A phenylalanine sits in a loop at the center of the binding site on this target, a PqqD family protein from Bacillus. The binder is an antibody Fv, numbered sequentially along each chain.

Target: MTKYIRNPFVNSRVINNKFYISNHKQGYELNEVSKEIWVLLKNPTSINDITHYIIEEFDGDKDEISKDIEDFIIQLHSKELVDKV

Starting binder: VH: EVQLQESGPSLVKPSQTLSLTCSVTGDLVTGESMSWIRKFPGNKLEYMGYIDAFGDTSYHPSLKSRISITRDTSKNQHYLQLSSVTTEDTATYYCANLPSAYWGEGTLVTVSA VL: DIVLTQSPATLSVTPGDSVSLSCRASQSVNYNLHWYQQKSHESPRLLIKYIKVLESGIPSRFSGSGSGTDFTLSINSVETEDFGMYFCQQAESPTFTFGGGTKLEIK

All structures and binding effects here are estimates from modeling, untested by experiment. The parent is the best design so far, initially the starting binder. Edited residues are the binder's, and the residues they touch are the target's.

## Design 1

Heavy-chain F54, in CDR-H2, lies across target strand residues S12, R13, I15 and Y20 to S22. P99, in CDR-H3, meets the loop phenylalanine, F9. Which direction does binding move with heavy-chain F54W and P99S?

Prediction: Nowhere; it stays about flat. W54 adds N11 but loses a backbone hydrogen bond to R13, while S99 gains one to N7. These may cancel. The parent stays.

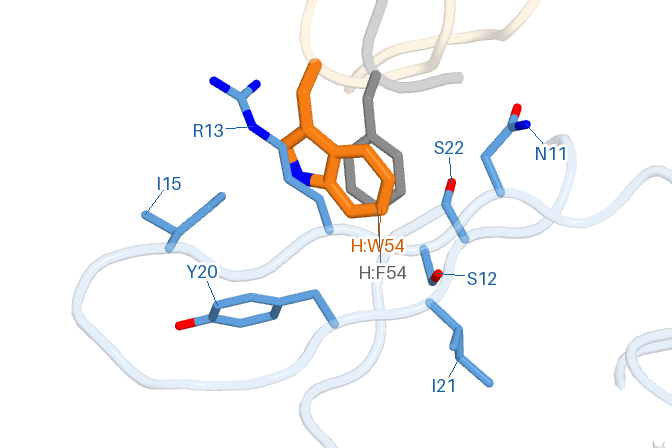
Heavy-chain F54W near target R13, Y20 and S22, with the old side chain gray, the new orange and the target blue. Throughout, dashed lines are the polar contacts of just the one model drawn; only those that persist from model to model count as bonds in the text.

## Design 2

Heavy-chain F54 covers the strands and D56 grazes R13. Light-chain Y50 contacts I5, P8 and V85 and hydrogen-bonds to D83. Would heavy-chain F54L and D56N with light-chain Y50W make the binder better?

Prediction: Probably not; it looks worse, with no reliable binding arrangement. Leucine covers less surface and tryptophan lacks tyrosine's hydroxyl, either of which could matter.

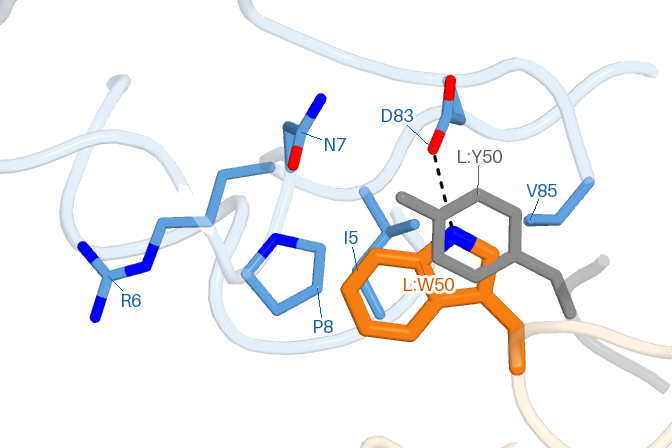
Light-chain Y50W near target I5, P8, D83 and V85.

## Design 3

Heavy-chain D52 hydrogen-bonds to N11, P99 meets F9, and S100 brushes H24 and E80. How is binding affected by heavy-chain D52N, P99S and S100K?

Prediction: Positively, and all three edits carry forward. N52 touches N11 without the hydrogen bond, and S99 keeps F9. K100 only grazes E80, though their opposite charges may help.

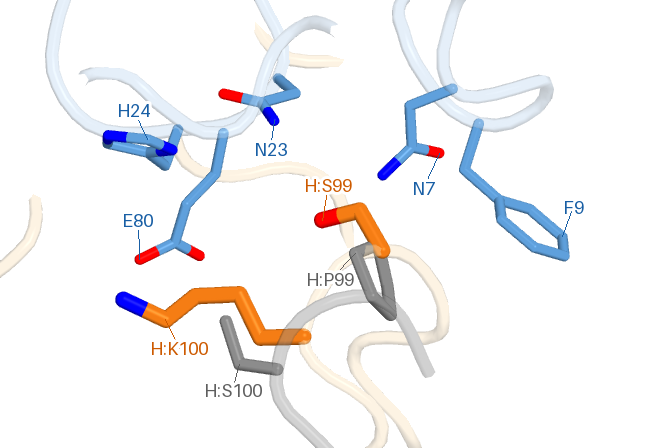
Heavy-chain P99S and S100K near target F9, H24 and E80.

## Design 4

Heavy-chain Y50 skims N11, D56 now forms a salt bridge with R13, and K100 grazes E80. Relative to the parent, do heavy-chain Y50W, D56T and K100R give a tighter or looser binder?

Prediction: Much looser, with no credible placement on the target. Neutral threonine cannot make the salt bridge, although the two larger side chains could also interfere.

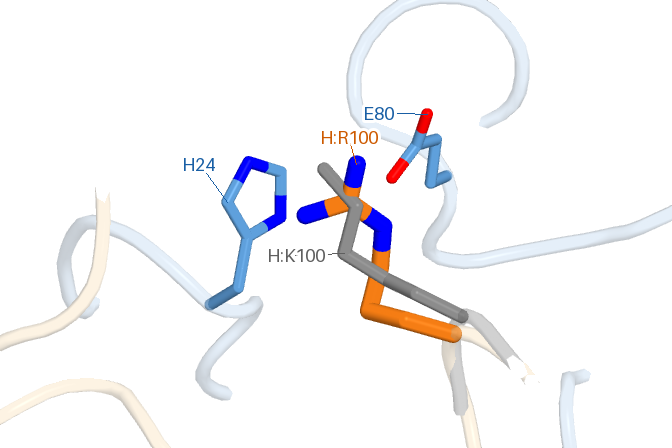
Heavy-chain K100R near target H24 and E80.

## Design 5

Heavy-chain S99 rests against F9, and light-chain E92 forms a salt bridge with K42. Verdict on heavy-chain S99N with light-chain E92M?

Prediction: Detrimental. N99 adds a hydrogen bond to N7, but M92 finds no lasting partner, and light-chain contacts with I5 and F9 drop away. Those losses plausibly outweigh the gain.

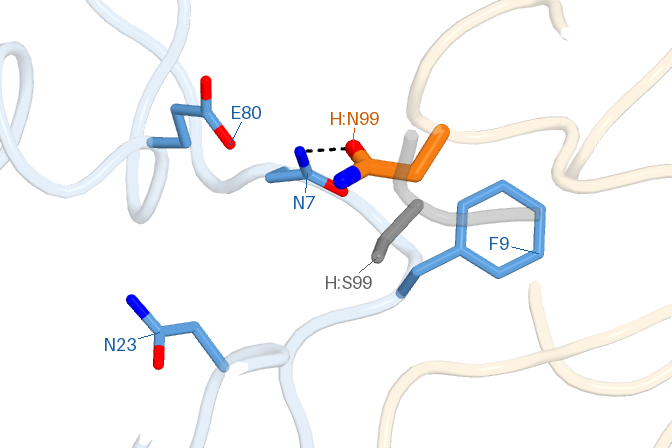
Heavy-chain S99N near target N7 and F9.

## Design 6

Heavy-chain A53 hardly reaches S22 and H24, while F54 covers the strands. Where does the variant with heavy-chain A53I and F54W land relative to the parent?

Prediction: Above it, becoming the new parent. I53 nestles against S22 and loop residues H24 to Q26, W54 keeps the same partners, and heavy-chain S33 gains a backbone hydrogen bond with H24. Fuller packing likely helps, though neither edit is isolated.

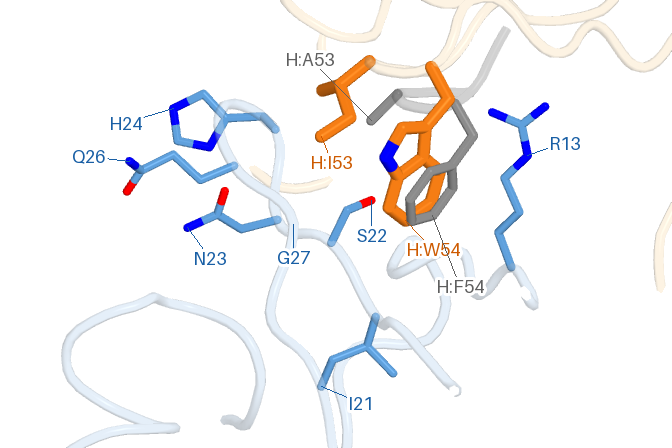
Heavy-chain A53I and F54W near target R13, S22, H24 and Q26.

## Design 7

Heavy-chain N52 touches N11, and light-chain Y31 lies against I5 and P44. Which direction does binding move with heavy-chain N52K and light-chain Y31I?

Prediction: Sharply downward, and the complex becomes uncertain. A long, charged lysine may fit poorly near target R13, and isoleucine lacks the ring's flat face.

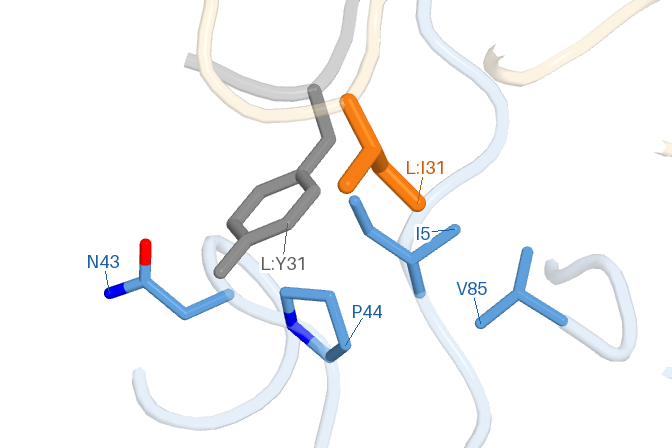
Light-chain Y31I near target I5, P44 and V85.

## Design 8

Heavy-chain S33 shares a backbone hydrogen bond with H24, which N97 grazes. Light-chain A91 meets P8 and F9. Would heavy-chain S33N and N97I with light-chain A91W improve the binder?

Prediction: Probably not; it looks worse. N33 touches H24 without that bond, and heavy-chain E32 loses H24. I97 and W91 gain no partners. A poorer fit around H24 is one possible cause.

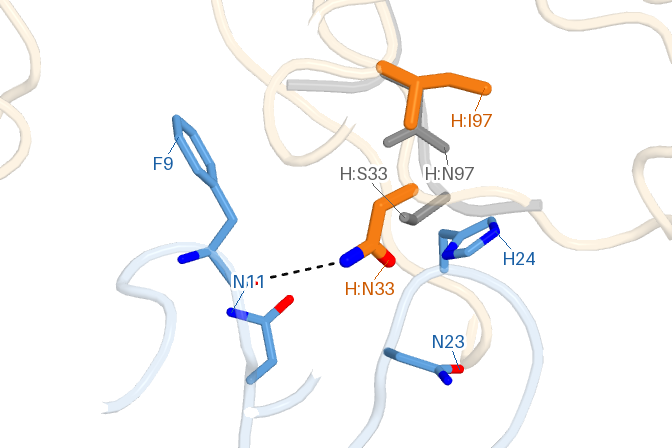
Heavy-chain S33N and N97I near target N11 and H24.

## Design 9

Heavy-chain N52 touches N11, W54 spans the strands, and L98 contacts F9. How is binding affected by heavy-chain N52S, W54Q and L98V?

Prediction: Negatively. Q54 hydrogen-bonds to N11 and S22 but gives up S12, R13, Y20 and I21. V98 keeps F9, S52 only skims N11, and heavy-chain E32 approaches the like-charged E80. The new bonds seem insufficient to replace broad aromatic packing.

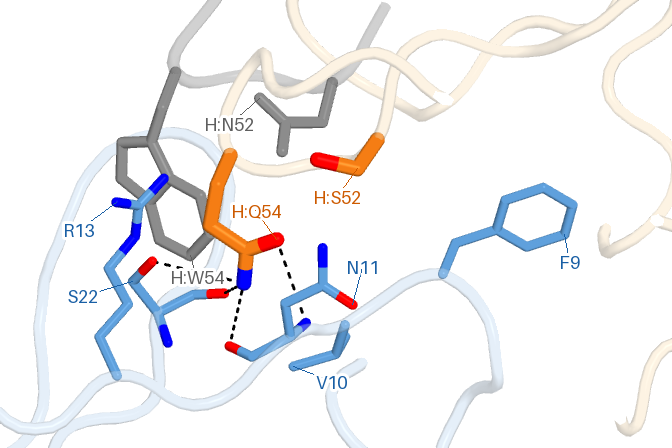
Heavy-chain W54Q and N52S near target N11, R13 and S22, with the old binder laid onto the new pose.

## Design 10

Heavy-chain E32 touches H24, D56 pairs with R13, and light-chain F96 meets F9. Against the parent, do heavy-chain E32R and D56V with light-chain F96R bind more tightly or loosely?

Prediction: Far more loosely, with no dependable pose. Valine cannot form the salt bridge, and R96 would put a charge against nonpolar F9. Both could contribute.

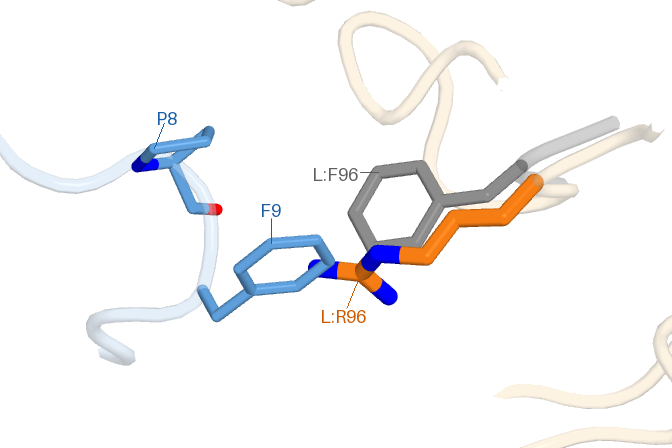
Light-chain F96R near target P8 and F9, laid onto the earlier design's pose.

## Design 11

Heavy-chain Y50 hydrogen-bonds to N11. Light-chain N30 brushes N43, and A91 meets P8 and F9. Verdict on heavy-chain Y50G with light-chain N30V and A91L?

Prediction: Beneficial, and all three are kept. G50 loses N11, V30 still just brushes N43, and light-chain Y31 gains V85. L91 retains P8 and F9, perhaps filling that nonpolar space better than alanine and more comfortably than tryptophan.

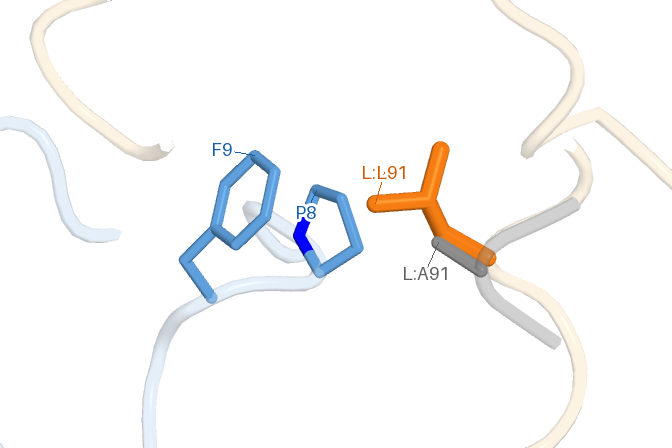
Light-chain A91L near target P8 and F9.

## Design 12

Heavy-chain G31 and M34, in CDR-H1, have no consistent target partners. Where does the variant with heavy-chain G31D and M34W land?

Prediction: Above the parent, which it replaces. D31 settles against K25 with a backbone-to-backbone hydrogen bond. Heavy-chain E32 and S99 gain hydrogen bonds to H24 and N23, plausibly outweighing the loss of I53's contacts with H24 and K25 and K100's salt bridge with E80. Any effect of W34 appears indirect.

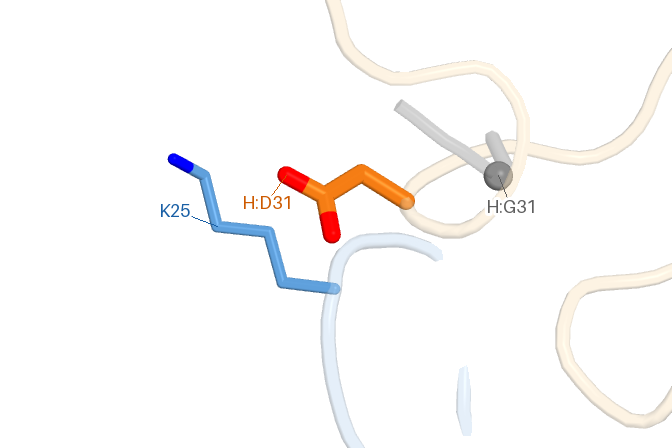
Heavy-chain G31D near target K25, with the old binder laid onto the new pose.

## Design 13

Heavy-chain I53 touches S22 and Q26. Light-chain Y50 contacts I5, P8, D83 and V85. Which direction does binding move with heavy-chain I53L and light-chain Y50G?

Prediction: Steeply downward, leaving no trustworthy complex. Glycine removes both the ring and the hydroxyl available to D83, a likelier cause than the conservative leucine swap.

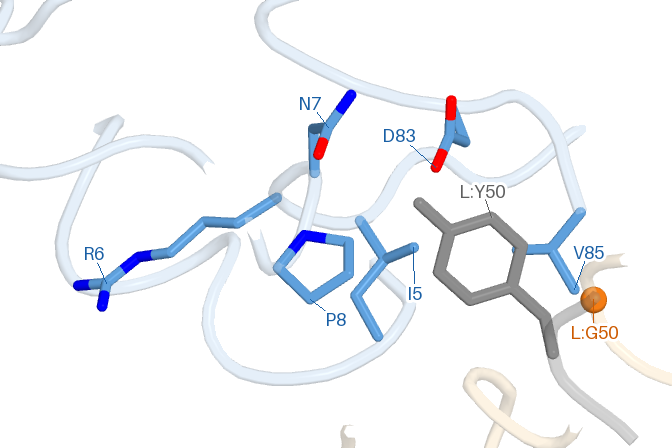
Light-chain Y50G near target I5, P8, D83 and V85.

## Design 14

Heavy-chain I53 meets S22 and Q26, and light-chain Y31 covers I5, P44 and V85. Would heavy-chain I53S with light-chain Y31Q make the binder better?

Prediction: Probably not; it looks worse. S53 trades its partners for hydrogen bonds to N11 and the H24 backbone, and Q31 loses V85. The bonds to K25 and N23 also vanish, suggesting that nonpolar packing helps position the loops.

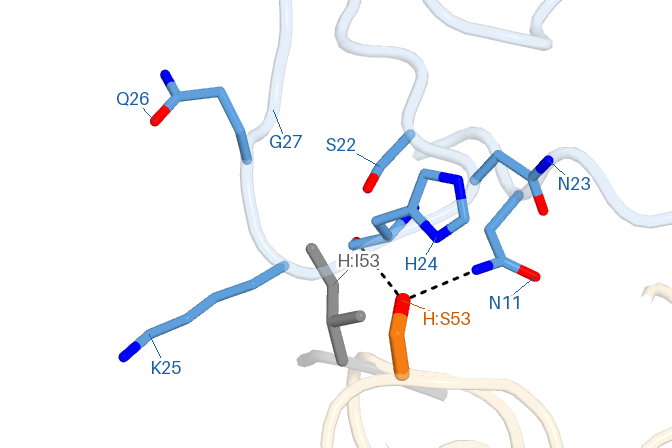
Heavy-chain I53S near target N11, S22, H24 and Q26.

## Design 15

Heavy-chain S33 now hydrogen-bonds to N11, while G50 and S58 make no regular contact. How is binding affected by heavy-chain S33T, G50Y and S58Y?

Prediction: It isn't, really, so the parent stays. T33 keeps the bond, heavy-chain Y50 and N52 add their own to N11, and Y58 finds no partner. Extra bonds to this asparagine may merely replace bonds to water.

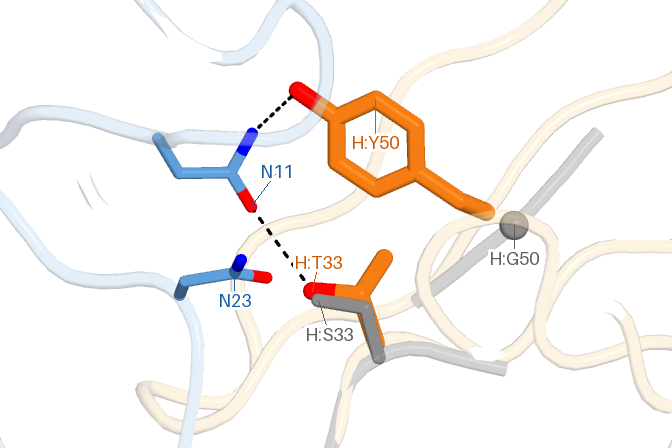
Heavy-chain S33T and G50Y near target N11 and N23.

## Design 16

Heavy-chain D31 holds K25, D56 pairs with R13, and L98 contacts F9. Relative to the parent, do heavy-chain D31E, D56S and L98P give a tighter or looser binder?

Prediction: Far looser. P98 keeps F9, but E31 and S56 only graze the target. Losing the salt bridge to R13 and the hydrogen bonds to N23, H24 and K25 likely outweighs regained contacts, including K100's with E80.

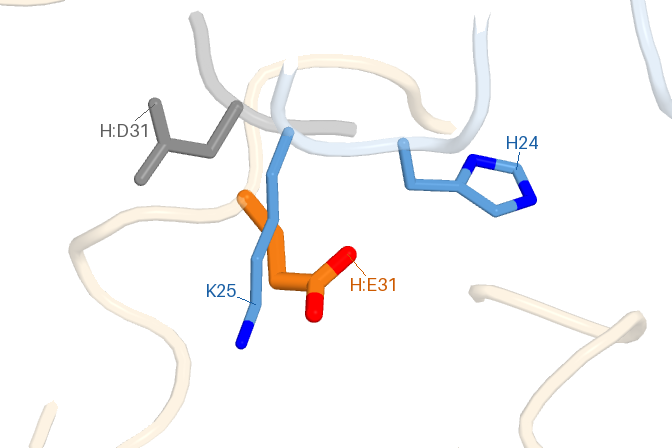
Heavy-chain D31E near target H24 and K25.

## What the target wants

Design 12 is the best overall, predicted to bind far better than the start through a confidently modeled interface. It carries heavy-chain G31D, M34W, Y50G, D52N, A53I, F54W, P99S and S100K, and light-chain N30V and A91L.

Final binder: VH: EVQLQESGPSLVKPSQTLSLTCSVTGDLVTDESWSWIRKFPGNKLEYMGGINIWGDTSYHPSLKSRISITRDTSKNQHYLQLSSVTTEDTATYYCANLSKAYWGEGTLVTVSA VL: DIVLTQSPATLSVTPGDSVSLSCRASQSVVYNLHWYQQKSHESPRLLIKYIKVLESGIPSRFSGSGSGTDFTLSINSVETEDFGMYFCQQLESPTFTFGGGTKLEIK

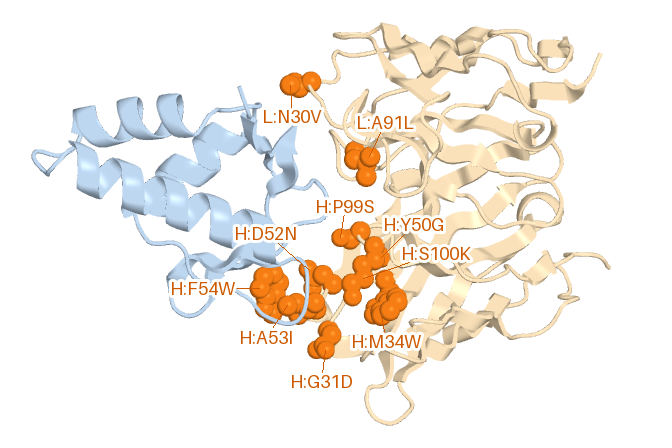
The final complex, with the target pale blue, the binder pale orange and changed side chains as orange spheres.

Because edits come in groups, individual preferences are inferences. The predictions favor nonpolar side chains around target P8 and F9, supplied by heavy-chain L98 and light-chain L91 and F96. Light-chain Y31 and Y50 cover target I5 and V85, with Y50 also bonding to D83.

On the heavy chain, the predictions favor an aromatic at 54 across the target's strands, isoleucine at 53, and aspartate at 56 opposite target R13. Polar heavy-chain D31, E32 and S99 suit the target's N23 to K25 loop, and compact S33 and N52 suit its N11.

They argue against replacing those aromatics with smaller or polar residues, removing the charge opposite R13, placing a charge beside F9, or trading broad packing for extra hydrogen bonds.